Interviewer: The target is a SnoaL-like domain-containing protein from Bacteroidota. Its site spans helices, strands and loops, and includes several glutamates. The binder is a nanobody, numbered sequentially rather than by an antibody scheme.

Target: MNTQQVANRLVELCRQGENMQALKELYAQDIVSKEMPGSPNEVTSGIDAVIKKSEDWYASVEEYHGGEISEPVVAENHFSCTMKMDCTFKEQGRMQIEEVCVYKVNDGKITEEQFFYSMPN

Starting nanobody: EVQLVESGGGVVQPGGSLRLSCAASGFTLSSATMYWYRQAAGIERELIASIDIQNIAEYVDSVKGRFTISRDNSENTMYLQMNSLRAEDTGLYYCARRRPRETRYDDESDLEYFYWGQGTLVTVSS

Predicted starting complex, target first:
Amino acid sequence: MNTQQVANRLVELCRQGENMQALKELYAQDIVSKEMPGSPNEVTSGIDAVIKKSEDWYASVEEYHGGEISEPVVAENHFSCTMKMDCTFKEQGRMQIEEVCVYKVNDGKITEEQFFYSMPN
Amino acid sequence: EVQLVESGGGVVQPGGSLRLSCAASGFTLSSATMYWYRQAAGIERELIASIDIQNIAEYVDSVKGRFTISRDNSENTMYLQMNSLRAEDTGLYYCARRRPRETRYDDESDLEYFYWGQGTLVTVSS
Repeated sequence: MNTQQVANRLVELCRQGENMQALKELYAQDIVSKEMPGSPNEVTSGIDAVIKKSEDWYASVEEYHGGEISEPVVAENHFSCTMKMDCTFKEQGRMQIEEVCVYKVNDGKITEEQFFYSMPN
Repeated sequence: EVQLVESGGGVVQPGGSLRLSCAASGFTLSSATMYWYRQAAGIERELIASIDIQNIAEYVDSVKGRFTISRDNSENTMYLQMNSLRAEDTGLYYCARRRPRETRYDDESDLEYFYWGQGTLVTVSS
């Protein structure tokens, strides 16, 4: 799969709520996942650790109220999209989350991801 | 309006199986974390299983490997498959969903913080 095909498939799966399937299908074994500088879990390496991070995130959710994912924007071996989510979290209550997601593709697999968002005070 | 209706309880011998149902209305069941609780006579309701919005289930140790949560989104219904039933599994079984948080709550097990069904009775008799 080329970068455009990977981008389209990721967005398709995420719009269907198949986020764990996207990890299984599209992510490289040596994936590096990055959050904002200074955040907990700023860098997570390896597919098992990224799966665990995602599982923990979904375990923190009480209810998903909806969201939007933009069409992907592709440049050579990178693509980006925005993701908006309206979620109630077990410990934090209801929050609206919006982030820019940037992905690097190599040999039809995502090898890097990075999320950009405003850090709360 | 949120409503939960449990069914499928009954009398079964030890080692037997039952499948409980929880029919939901007033919300999309697959969009919320859902819970199964049980209550033996004279005891507080206890959490036994949960399933999150990505269909990842967690179980307390006493039922792990014997009980399985599943959902049918087309019927907006959650199930609890109970195998290898024991006498200590006897009790009233409830499905539950947390109420939306309008204010901060500190007591996670408070009955007023959940929507409950009426319960379905499971009796495991030797």

Designer: Every structure and outcome here is computed, so a prediction of the interface, not an assay, decides how each variant compares with its parent, the best design so far.

Interviewer: In the binder's CDR2, Asp52 rests against target Tyr58. After D52Q, how well does the nanobody bind?

Designer: Probably better than before, so this becomes the parent. Gln52 lies against target Ala59, binder Thr33 reaches target Lys90, and binder Gln54 adds packing and a hydrogen bond to the backbone of target Asn19. Shedding a negative charge near an acidic surface may be what helps.

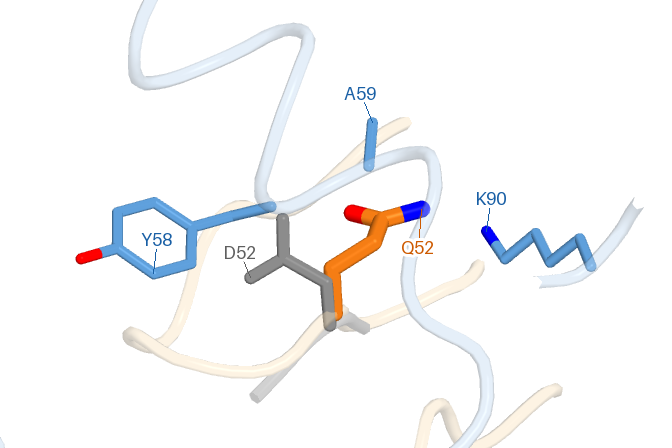
D52Q is shown with the old side chain gray, the new one orange, and target Tyr58, Ala59 and Lys90 blue. Each close-up shows one of several predicted models, with close polar atoms joined by dashes; a bond that most other predictions lack is treated as absent in the text.

Interviewer: Binder Gln52 touches Ala59, while Gln54 hydrogen-bonds to the target backbone at Gly17, Asn19 and Met20. Would a variant with Q52W and Q54A lose grip?

Designer: Yes, its predicted grip loosens greatly, and no reliable pose emerges. Alanine cannot make those hydrogen bonds and tryptophan may be too bulky, but their effects can't be separated.

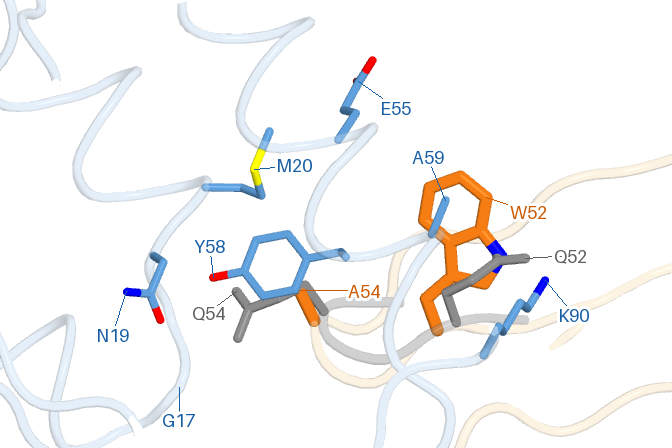
Q52W and Q54A are shown with target Gly17, Asn19, Met20, Tyr58 and Ala59.

Interviewer: Ile53, also in CDR2, nestles against target Tyr58 and Val61. Tell me if I53V compromises binding.

Designer: Yes, predicted binding is compromised. Valine only grazes target Tyr58, Val61 and Tyr64. One carbon smaller, it probably underfills this hydrophobic patch.

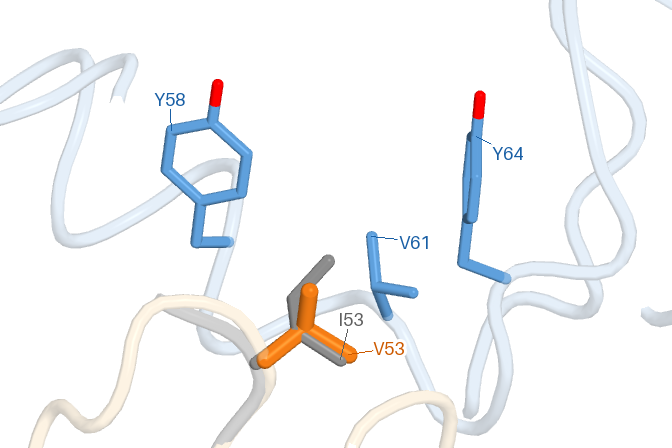
I53V is shown with target Tyr58, Val61 and Tyr64.

Interviewer: CDR2's Ile56 leans on Glu55 and Tyr58 in a target helix. How is binding after I56N?

Designer: Probably much weaker than before. Asparagine hardly reaches Glu55, and binder Gln54 loses its hydrogen bonds to the backbone of target Asn19 and Met20. Isoleucine's nonpolar packing may steady the whole loop.

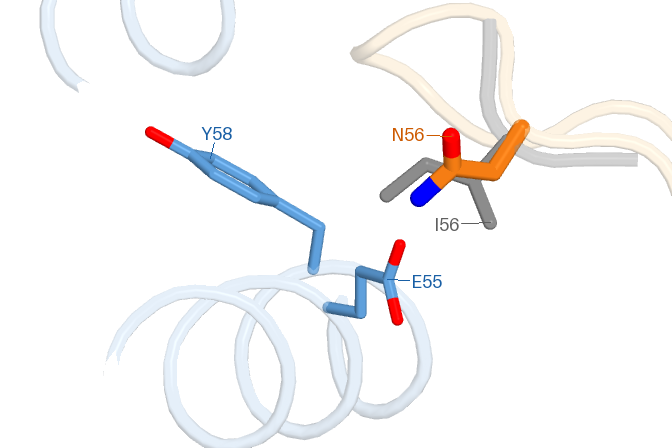
I56N appears beside target Glu55 and Tyr58.

Interviewer: Tyr105 in CDR3 has no lasting contact with the target. If the Y105D variant were made, would it lose grip?

Designer: No, its expected grip stays about the same, and the parent is kept. Aspartate makes no lasting contact either, which likely explains the tolerance, although binder Ala32 stops touching target Glu63.

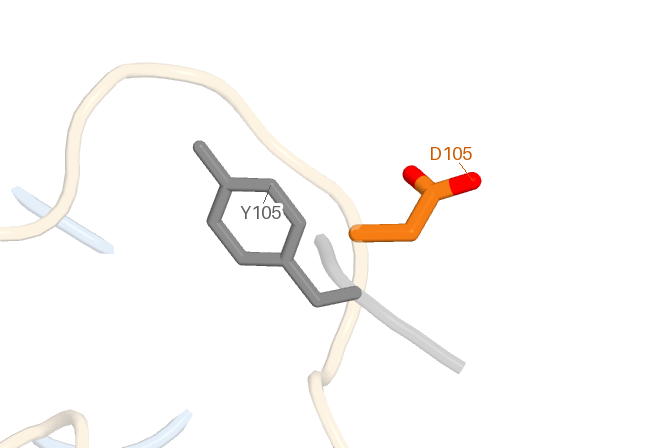
Y105D is shown with the old binder laid onto the new pose and no target residue close enough to draw.

Interviewer: Ser31 in CDR1 shares a backbone-to-backbone hydrogen bond with target Tyr64. Does S31V compromise binding?

Designer: No, predicted binding is intact but about level, so valine isn't carried forward. It adds packing against Tyr64, and binder Gln52 gains a hydrogen bond to target Lys90. The backbone bond survives, and may matter more here than the side chain.

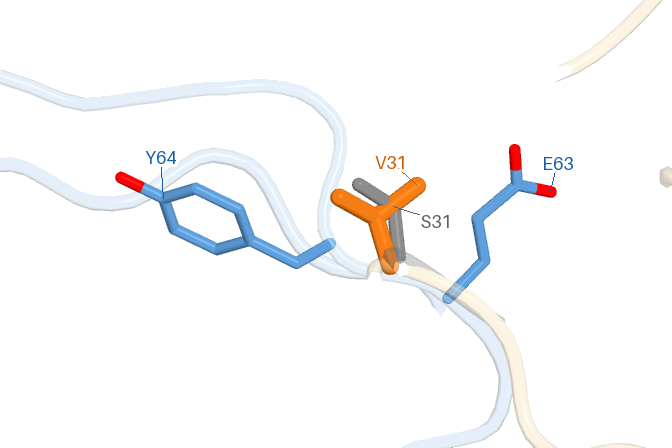
S31V is shown with target Glu63 and Tyr64.

Interviewer: Next to that serine, binder Ala32 touches target Glu63. After S31E and A32R together, how well does it bind?

Designer: Probably better, and both enter the parent. Glu31 keeps the backbone bond, while Arg32 forms salt bridges with target Glu62 and Glu63. Elsewhere, binder Arg104 meets target Gln92, binder Arg97 gives up its bridge to Glu63, and binder Ile56 leaves target Tyr58. Arginine's positive charge plausibly suits this acidic strand, but the pair doesn't isolate either substitution.

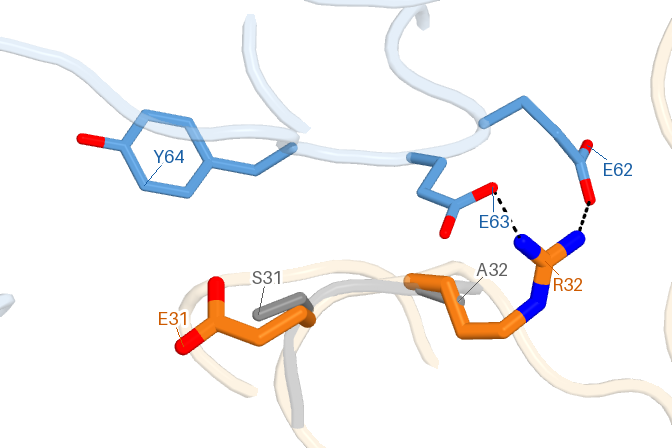
S31E and A32R appear with target Glu62, Glu63 and Tyr64.

Interviewer: CDR1's Thr33 hydrogen-bonds to the target backbone at Val61 and Glu62, and touches Lys90. Would T33Y cost it grip?

Designer: Yes, the modelled grip loosens sharply, with no dependable placement of the binder. A large ring probably cannot fit where threonine tucks against the backbone.

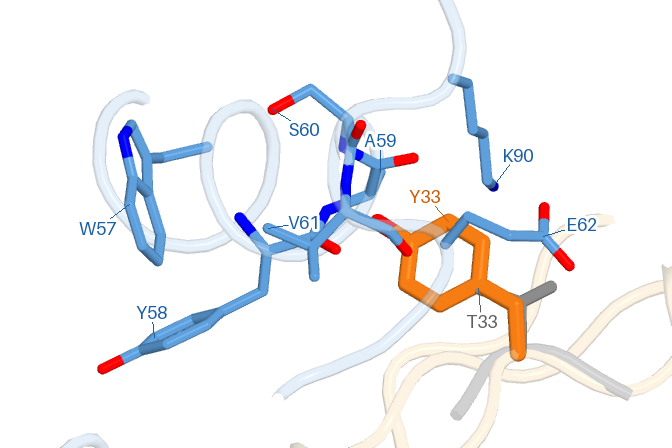
T33Y is laid onto the parent's pose near target Val61, Glu62 and Lys90.

Interviewer: Binder Ile53 now contacts target Tyr58, Val61 and Tyr64. Tell me if I53Y compromises binding.

Designer: Yes, severely, in the prediction. Tyrosine touches the same residues, and neighbouring binder residues even gain some packing. However, Gln52 loses target Ala59, Gln54 its bond to target Met20, and Arg104 target Gln92. The ring may displace the loop, though the contacts don't fully explain so large a drop.

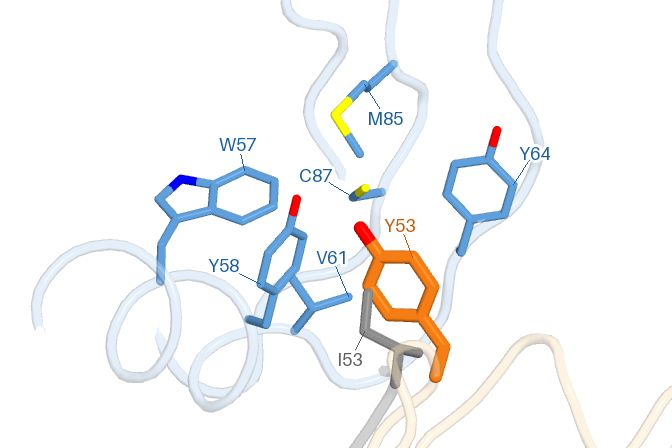
I53Y is shown among target Trp57, Tyr58, Val61 and Tyr64.

Interviewer: And after I53P, facing that same patch, how well does it bind?

Designer: Probably far less well, and the pose is uncertain. Proline has less reach than isoleucine and constrains the backbone, either of which could spoil the fit.

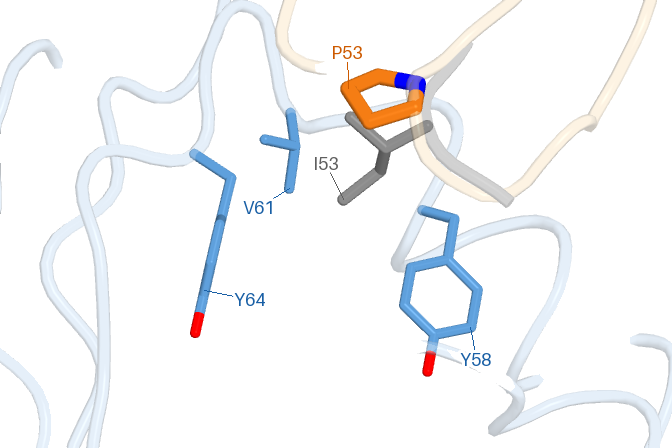
I53P is laid onto the parent's pose beside target Tyr58, Val61 and Tyr64.

Interviewer: Binder Gln54 bonds to the backbone around target Asn19, and binder Ile56 touches target Glu55. With Q54D and I56H, would it lose grip?

Designer: Yes, its computed grip is far looser, with no trustworthy pose. Aspartate cannot donate hydrogen bonds as glutamine does, and histidine is more polar than isoleucine. Either or both could be responsible.

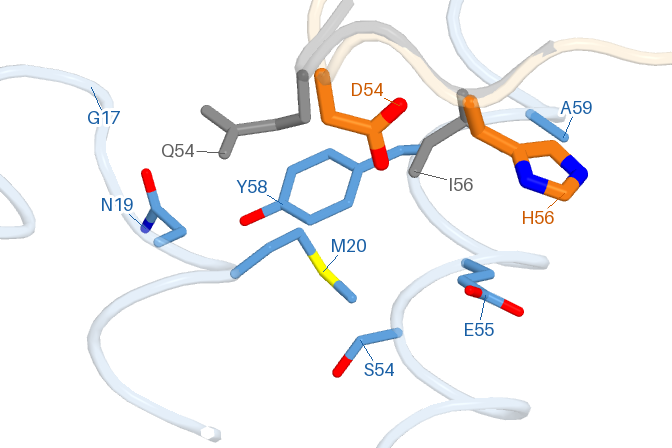
Q54D and I56H are laid onto the parent's pose with target Gly17, Asn19, Met20 and Glu55.

Interviewer: Tell me if I53Q, replacing the binder's isoleucine against target Tyr58, Val61 and Tyr64, compromises binding.

Designer: Yes, predicted binding suffers badly, and the binder finds no convincing position. A polar amide likely suits this patch poorly. Taken with valine, tyrosine and proline, it suggests that both shape and hydrophobicity matter.

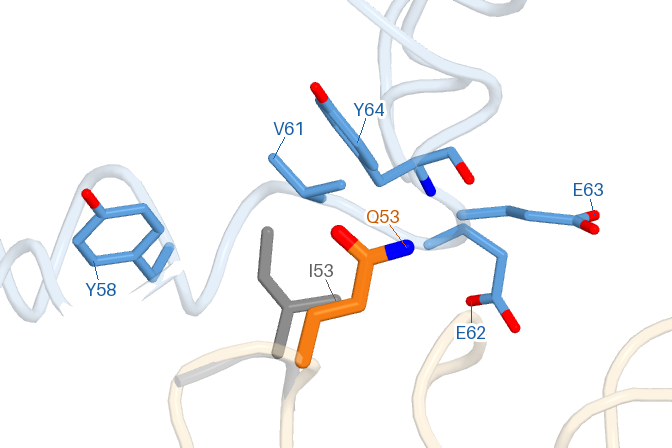
I53Q is laid onto the parent's pose near target Tyr58, Val61 and Tyr64.

Interviewer: Arg99 in CDR3 makes no persistent target contact. After R99D, how well does it bind?

Designer: Probably better than before, so it joins the parent. Asp99 sits near target Glu63, which ought to be repulsive, but binder Pro100 now settles against target Glu62 and Thr88. A shift in the loop may outweigh the charge penalty, since the aspartate's own contacts don't explain the gain.

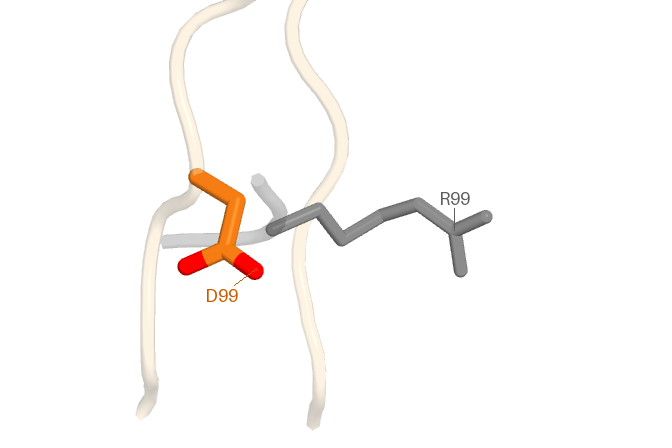
R99D is shown with no target residue near enough to draw.

Interviewer: Binder Gln52 now touches target Tyr58 and Ala59 and hydrogen-bonds to Lys90, while binder Ile56 meets target Glu55. Would Q52V with I56K loosen its grip?

Designer: Yes, greatly, according to the prediction, which leaves the pose unresolved. Valine cannot keep that hydrogen bond, and lysine may pack poorly despite the nearby glutamate. Neither can be blamed alone.

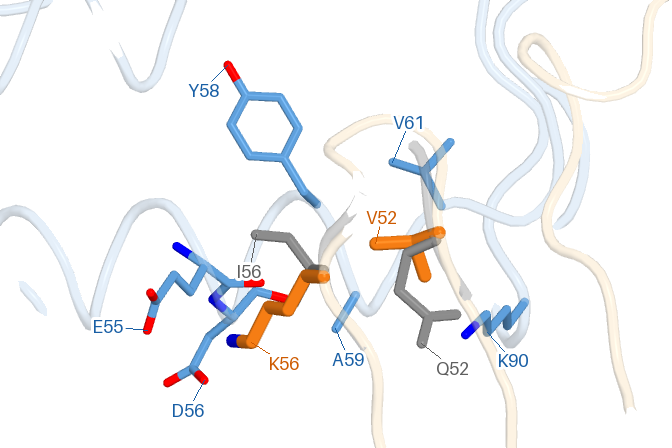
Q52V and I56K are laid onto the parent's pose with target Glu55, Tyr58, Ala59 and Lys90.

Interviewer: Binder Arg32 forms salt bridges with target Glu62 and Glu63. Tell me if R32G compromises binding.

Designer: Yes, expected binding is much weaker. Glycine scarcely contacts either glutamate, binder Arg98 loses its bridge to Glu62, and binder Ile53 leaves target Tyr64. Binder Arg97 regains its bridge to Glu63, but that doesn't compensate. This isolates Arg32 as important, probably for its charge pairing, though glycine's flexibility may add to the loss.

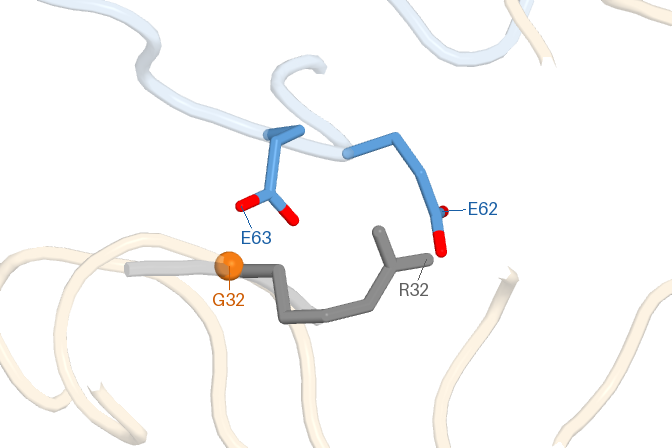
R32G is shown with target Glu62 and Glu63.

Interviewer: Which design comes out best overall?

Designer: The one carrying S31E, A32R, D52Q and R99D. It is predicted to bind far better than the start, with a confidently modelled interface.

Its sequence: EVQLVESGGGVVQPGGSLRLSCAASGFTLSERTMYWYRQAAGIERELIASIQIQNIAEYVDSVKGRFTISRDNSENTMYLQMNSLRAEDTGLYYCARRDPRETRYDDESDLEYFYWGQGTLVTVSS

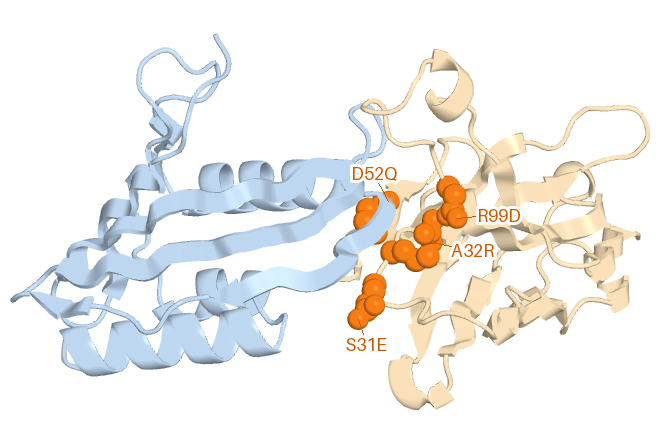
The whole final complex shows the target in pale blue and the binder in pale orange, with side chains that differ from the start as orange spheres.

Interviewer: So what does this target want from a binder?

Designer: Along the target's acidic strand, the predictions favor positive charge and hydrogen bonding: binder Arg32 pairing with Glu62 and Glu63, binder Arg98 and Tyr35 engaging Glu62, and a compact Thr33 bonding to the backbone. Binder position 31 bonds through its own backbone and tolerates different side chains.

In CDR2, they favor Ile53 against target Tyr58, Val61 and Tyr64, Ile56 against the helix, and glutamine over aspartate at 52. Gln54 seems worth keeping for its bonds around target Asn19, although it is only replaced in pairs. In CDR3, aspartate is favored over arginine at 99, so more positive charge isn't always better.

They argue against an aromatic ring at binder position 33, glycine at 32, asparagine at 56, and anything smaller, bulkier or more polar in place of Ile53.